Q: What is the target?

A: It is uridylate kinase from an unclassified Bacteroidota bacterium, possibly just one domain of the protein.

Q: Here is the target sequence: MKYNRVLIKISGEALGDNNENIAYKNILFFANEIKKVVDKKIKVGIVIGGGNIYRGNFVEKTNIQQIDGDYMGMLATMINSIAFKKVLENIGIKVKVLSSIEINKLFELCNHDKMQEYLDQNYVIILAGGTGNPCFTTDTTAALRAIEMKADVLLKATKVDGIYDSDPMKNKNAIKYNQITYQEAIEKNLKVMDLTAFAMCMENKVPIIVCNIFQENSILKILEGESLGTIVV

And here is the starting minibinder, 85 residues long: MTVRELRKEELIKRYRSLGFSKKEAEENAQEIVDILDEMVEKIVEKNGNLSEEKIRELKSIIFVMLLPVVRIKYDIKLANDKKKQ

Predicted complex (target, then binder):
Amino acid sequence: MKYNRVLIKISGEALGDNNENIAYKNILFFANEIKKVVDKKIKVGIVIGGGNIYRGNFVEKTNIQQIDGDYMGMLATMINSIAFKKVLENIGIKVKVLSSIEINKLFELCNHDKMQEYLDQNYVIILAGGTGNPCFTTDTTAALRAIEMKADVLLKATKVDGIYDSDPMKNKNAIKYNQITYQEAIEKNLKVMDLTAFAMCMENKVPIIVCNIFQENSILKILEGESLGTIVV
Amino acid sequence: MTVRELRKEELIKRYRSLGFSKKEAEENAQEIVDILDEMVEKIVEKNGNLSEEKIRELKSIIFVMLLPVVRIKYDIKLANDKKKQ
């Protein structure tokens, strides 16, 4: 295996569809892809966004303006993590949910020692609740957790198959990068991740792979070394 | 009977109507109510000075946010039942 420890970032929107905030078929698809990776003895951490549950001006629509919307967003990631854990366990994967926000025995507080302990025991770890600091994005959470778990690679799961030199929907001659350096991405003003998350990965030498995970076997092929997206190194 | 007890009883009825046993329905409903209580507690701790009316509204909002977890348990059960049949 080219990569043996992976942090996978999945957007909350990827879990839902037009009919459901959380669609079982979408979670089951990702859970089966994770199982293929776990069956190869790869250590897996997962960060999931919350936009499918808590989006836009939800607090304003409900007239609860005293509630910190960023904390509601953190809870949304925890709810998605519960749903994902249940599906993963049902297909035979050992799973722990670790959180920056301690909620009794349901979510253990995340720290480096616990992450290493559960990964060594072959648990998939789901890292919920963001960083615990409302100023940070889900991309920044993924970068932080990848560094903490000593991931070989951060896999940013998207619906696009990589990073292009121009918008491929508007330019038929747009060319996908197979590989690009952190510096080249900055110089070309390419949108890989939010700036904070990108800077953390660059400083700590965490490779970033941007890929489309809605294709069967894409995650496993990438971790085996296939060039299916764009790698930033 | 408290609102919490009513929510739990409504969840139990929902799980039972979806084909869960009495024991499974009780366990699943308890899990949701416990999560709701704990999530509300954390929000209230952060946002001091919430009125009782606002706390009741918050509980309703987070309860709605948790309903996809209820649905996932059913979808899993349905999928497992099809595999056995």

Where do they meet?

A: The binder's second and third helices lie across target helices and loops, on a largely hydrophobic surface with polar and charged residues around it. All structures here are computed, so every effect on binding is a prediction rather than a measurement.

Q: The binder's Met65, in helix 3, rests against the target's Ile53, Met72, Ala76 and Ile79. What does Met65Leu do?

A: It is predicted to diminish binding, so the starting design remains the running best. Leucine trades those partners for the target's Phe58, and some helix 2 contacts disappear. Methionine's longer, unbranched chain probably fits this patch better.

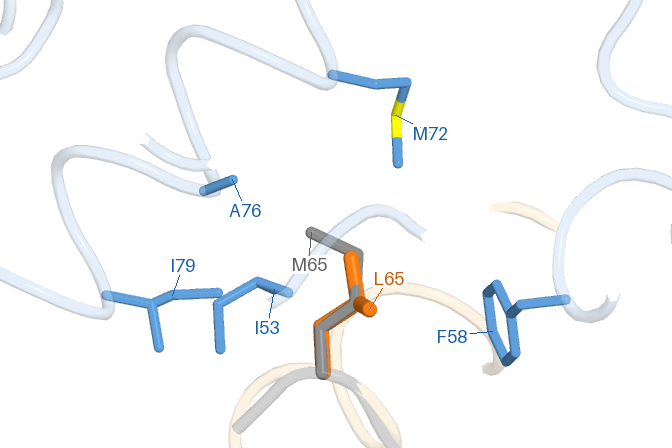
Met65Leu is shown with target Ile53, Phe58, Met72, Ala76 and Ile79, with the old side chain gray, the new one orange and target residues blue. These views use one predicted model apiece and draw its polar contacts as dashes; the description keeps to bonds found in a majority of the models.

Q: Also in helix 3, Glu57 touches target Ile64, while Ile76 meets target Tyr24, Lys86, Val87 and Asn90. How does Glu57His + Ile76Val fare?

A: This mutant is predicted to diminish binding sharply. No reliable bound arrangement emerges, so there are no new contacts to interpret. Valine may be too short for isoleucine's place, but either swap could be responsible.

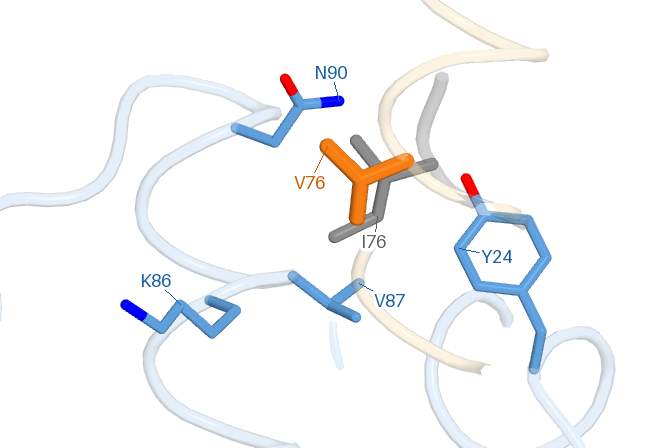
Ile76Val is shown beside target Tyr24, Lys86, Val87 and Asn90.

Q: The binder's Pro68 sits within helix 3, against target Ile22. What about Pro68Val?

A: Binding is predicted to diminish greatly, and the binder's placement becomes uncertain. Valine is also nonpolar, so proline's compact ring or its effect on helix shape may be what counts.

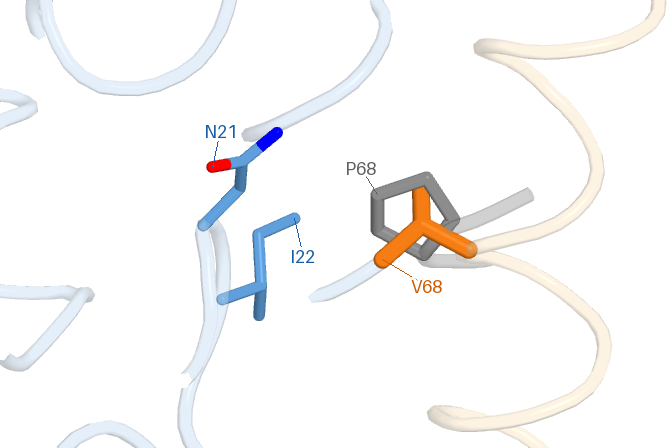
Pro68Val is overlaid on the earlier design's pose, near target Asn21 and Ile22.

Q: What happens with Ile76Asn, at the binder position touching target Tyr24, Lys86, Val87 and Asn90?

A: The swap is predicted to diminish binding severely, leaving no dependable model of the complex. Asparagine is similar in size, but its polar amide is probably a poor substitute against an aromatic ring and hydrocarbon side chains.

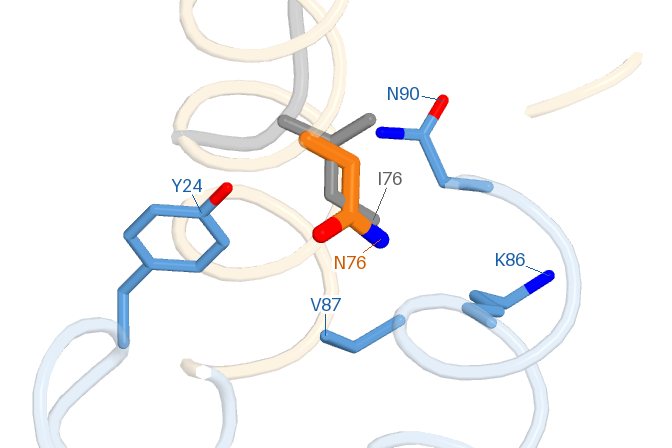
Ile76Asn is laid onto the earlier pose among target Tyr24, Lys86, Val87 and Asn90.

Q: Ile61Ser + Ile72Asn alters helix 3 where Ile61 contacts target Phe58, Thr62 and Ile64, and Ile72 contacts target Ile22 and Tyr24. What follows?

A: Together they are predicted to diminish binding by a wide margin, and the binder cannot be placed with confidence. Lost hydrophobic packing is a plausible cause, though each swap's share is unknown.

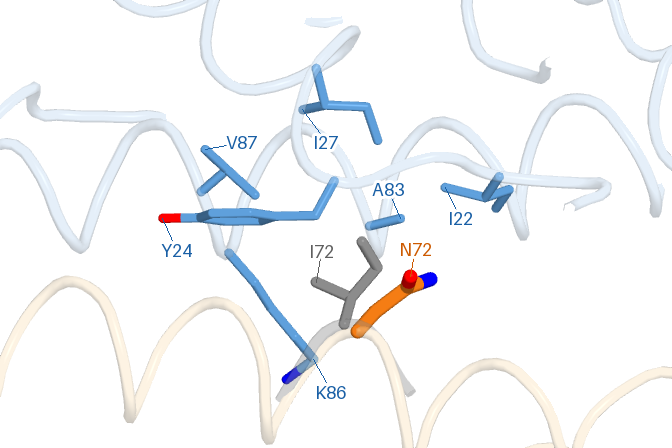
Ile72Asn is superimposed on the earlier pose, with target Ile22, Tyr24, Ile27 and Ala83.

Q: And Pro68Ala, replacing the binder's ring beside target Ile22 with a methyl group?

A: It too is predicted to diminish binding greatly, with no trustworthy bound structure. Alanine usually favors helices, which suggests that a more regular helix cannot replace what proline provides here.

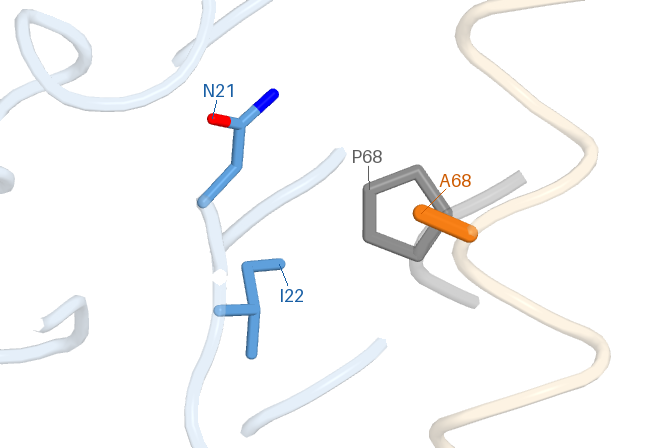
Pro68Ala is placed on the earlier pose next to target Asn21 and Ile22.

Q: In helix 2, Glu38 touches target Ile103 and Asn104, while Lys42 touches target Ile101 and hydrogen-bonds to the backbone of target Glu102. What does Glu38Met + Lys42Arg do?

A: Predicted binding is about unchanged, and the starting design stays the running best. Met38 meets target Leu106, and Arg42 lies along target Ile101 and Ile103. Hydrogen bonds to the target backbone at Glu102 and Asp68 are lost, so gains and losses may cancel.

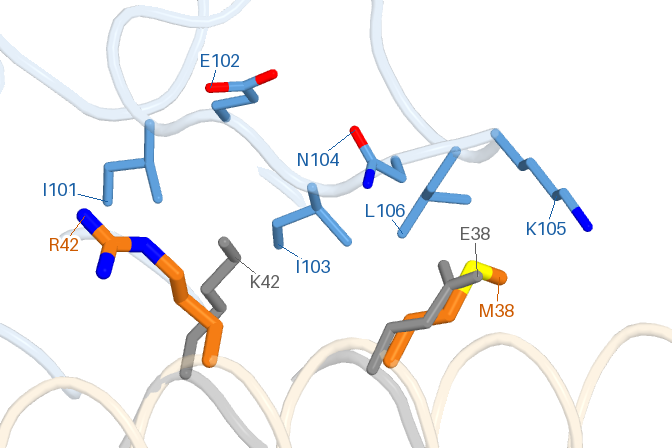
Glu38Met + Lys42Arg is shown along the target stretch from Ile101 to Leu106.

Q: Glu57Asp shortens the binder's acidic side chain next to target Ile64. How does that turn out?

A: It is predicted to boost binding, and this mutant becomes the running best. Asp57 only grazes target Asn63, and the binder's Lys42 loses its hydrogen bond to the target backbone. These contacts do not explain the gain.

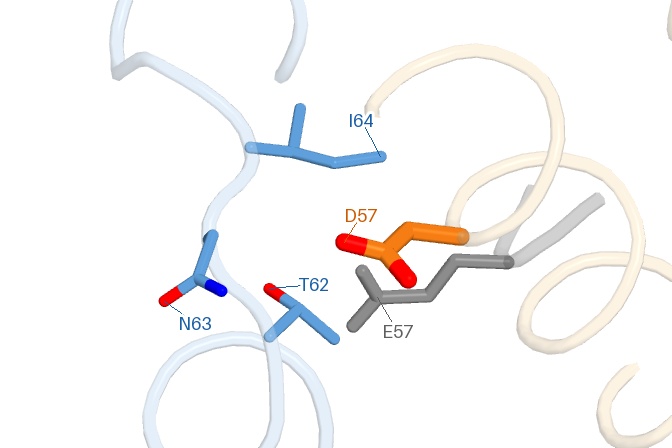
Glu57Asp is shown near target Thr62, Asn63 and Ile64.

Q: With Asp57 carried forward, what about Met65His, where methionine meets target Ile53, Met72, Ala76 and Ile79?

A: Histidine is predicted to diminish binding drastically, and no convincing complex results. Taken with the leucine mutant, this suggests that the patch prefers a flexible, nonpolar chain and is especially ill suited to a rigid, polar ring.

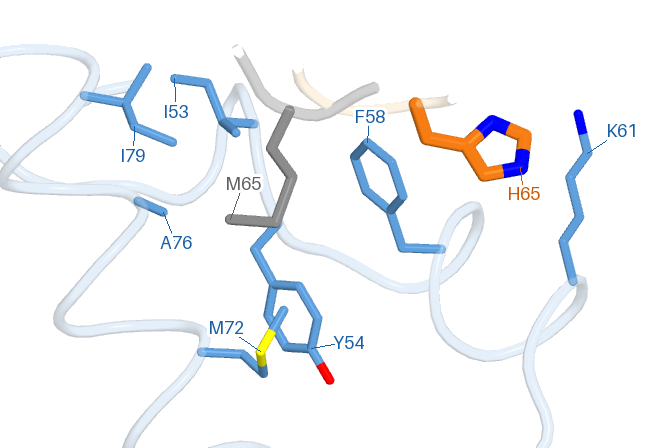
Met65His is overlaid on the earlier pose among target Ile53, Phe58, Met72, Ala76 and Ile79.

Q: In the running best, the loop residue Leu50 has no consistent target partner, and Ile76 touches target Lys86, Val87 and Asn90. What of Leu50Ile + Ile76Asn?

A: The pair is predicted to diminish binding steeply, leaving the binder's position unresolved. Ile76Asn did likewise alone in the starting design, so it probably suffices to explain this. Little can be concluded about Leu50Ile.

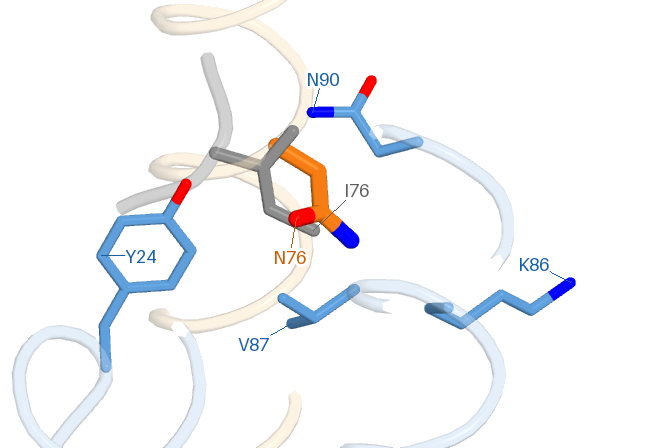
Ile76Asn is shown with target Tyr24, Lys86, Val87 and Asn90.

Q: Lys54, in the binder's helix 3, makes no lasting contact with the target. Does Lys54Leu matter?

A: Binding is predicted to stay much the same, so the swap is not kept. Leucine does reach target Gln66 and Ile67, but this extra packing apparently adds little.

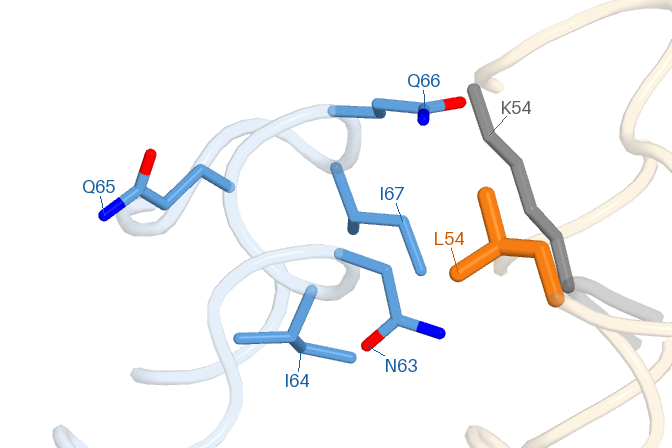
Lys54Leu is shown beside the target loop from Asn63 to Ile67.

Q: Pro68His puts a different ring at the binder position facing target Ile22. What is the result?

A: It is predicted to diminish binding and is dropped. Histidine touches target Asn21, Ile22 and Ile53, while the binder's Met65 loses target Met72. As with valine and alanine, the missing feature may be proline's backbone geometry, which wider contact does not restore.

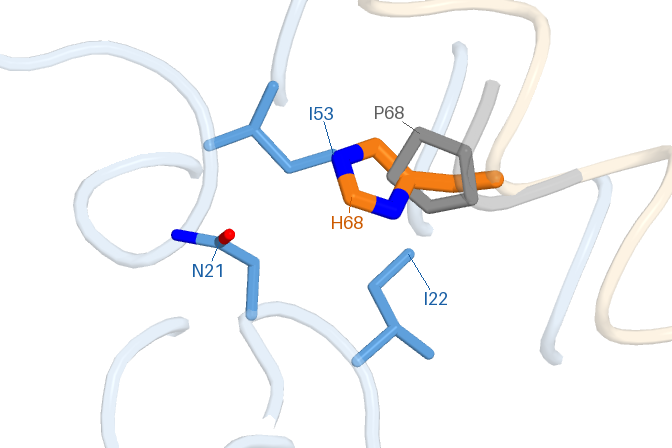
Pro68His is shown with target Asn21, Ile22 and Ile53.

Q: The binder's Lys46, in helix 2, leans on target Tyr71. How does Lys46Leu compare?

A: This swap is predicted to boost binding and joins Asp57 in the running best. Leucine keeps the tyrosine contact, while binder Ile62 gains target Leu75 and binder Met39 loses target Ile103. An uncharged, less flexible side chain probably sits more favorably against the aromatic ring.

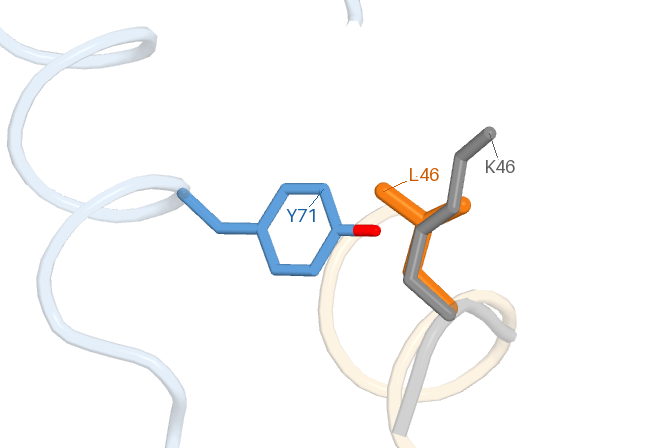
Lys46Leu is shown next to target Tyr71.

Q: In helix 3, Lys73 lies against target Lys86, which is also positive, and Asp75 touches target Tyr24. What does Lys73Asp + Asp75His do?

A: The mutant is predicted to boost binding, so both swaps carry forward. Asp73 forms a salt bridge with target Lys86, and His75 stays against target Tyr24. Some contacts lapse, including binder Arg71's salt bridge to target Glu20. Turning repulsion into attraction is a plausible reason for the gain, but neither swap appears alone, so neither can take the credit.

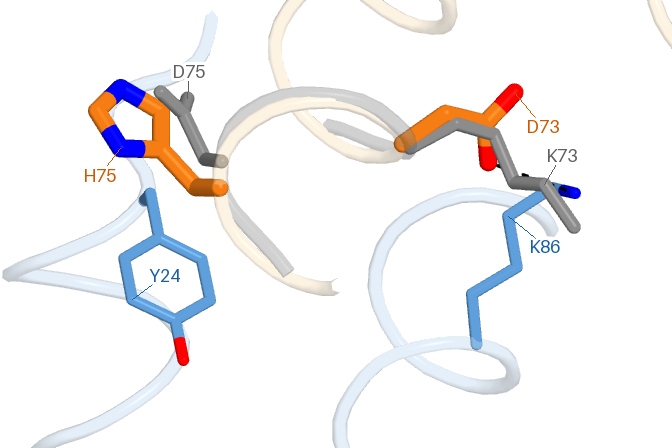
Lys73Asp + Asp75His is shown with target Tyr24 and Lys86.

Q: In helix 2, Glu38 now touches target Ile103, and Asn47 touches target Ile67. What about Glu38Ser + Asn47Met?

A: A boost in binding is predicted, making this the running best. Ser38 contacts target Leu106, and Met47 spreads across target Ile67, Asp68, Tyr71 and Met72. Methionine may fill that mostly nonpolar patch better than asparagine, although serine could also contribute.

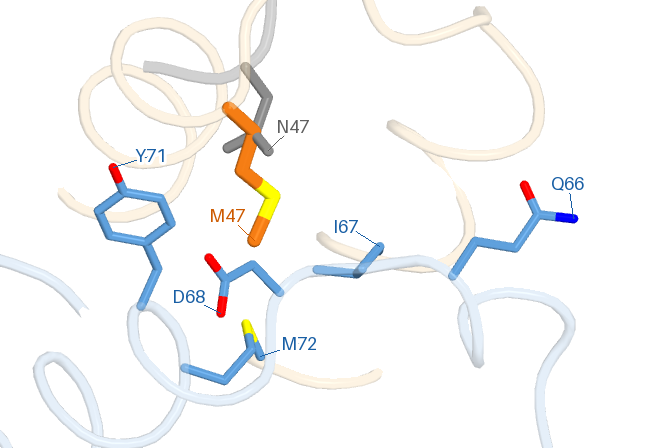
Asn47Met is shown among target Gln66, Ile67, Asp68, Tyr71 and Met72.

Q: Which design comes out best overall?

A: It carries Glu38Ser + Lys46Leu + Asn47Met + Glu57Asp + Lys73Asp + Asp75His, which together are predicted to boost binding greatly over the start, with a confidently modeled interface.

Its sequence is: MTVRELRKEELIKRYRSLGFSKKEAEENAQEIVDILDSMVEKIVELMGNLSEEKIRDLKSIIFVMLLPVVRIDYHIKLANDKKKQ

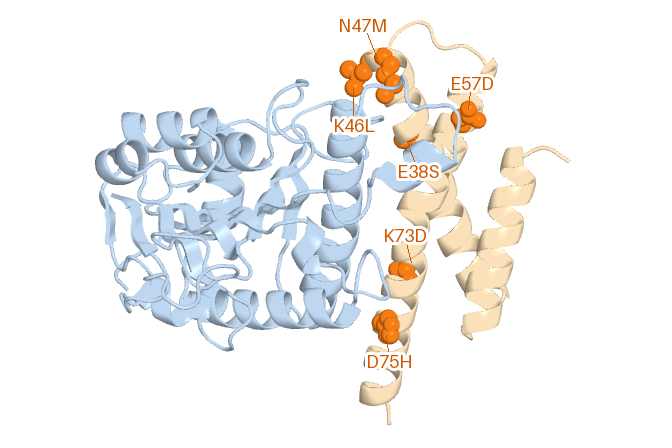
The final complex shows the target in pale blue and the binder in pale orange, with side chains that differ from the start as orange spheres.

Q: So what does this target want from a binder?

A: The predictions favor a hydrophobic face on helix 3. That means a flexible methionine at binder position 65 against target Ile53, Ala76 and Ile79, proline at 68 beside target Ile22, and isoleucine at 76 against target Lys86, Val87 and Asn90. The binder's Ile61 and Ile72 also look worth keeping, though they are only changed together.

On helix 2, the predictions favor leucine at 46 against target Tyr71. They also favor methionine at 47 near the same ring, at least when paired with serine at 38. The binder's Met39 and Ile43 cover target Leu75, but are never varied.

Among charged positions, the best design offers target Lys86 acidic partners in Glu31 and Asp73, the latter introduced together with His75 against target Tyr24. Aspartate is favored over glutamate at binder position 57, for reasons that remain unclear.

The predictions argue against replacing the binder's Pro68, putting leucine or histidine at 65, or making the interface isoleucines of helix 3 polar. Nor do they reward every added contact, as Leu54 and His68 show. What they favor is a side chain whose shape and charge suit the patch it faces.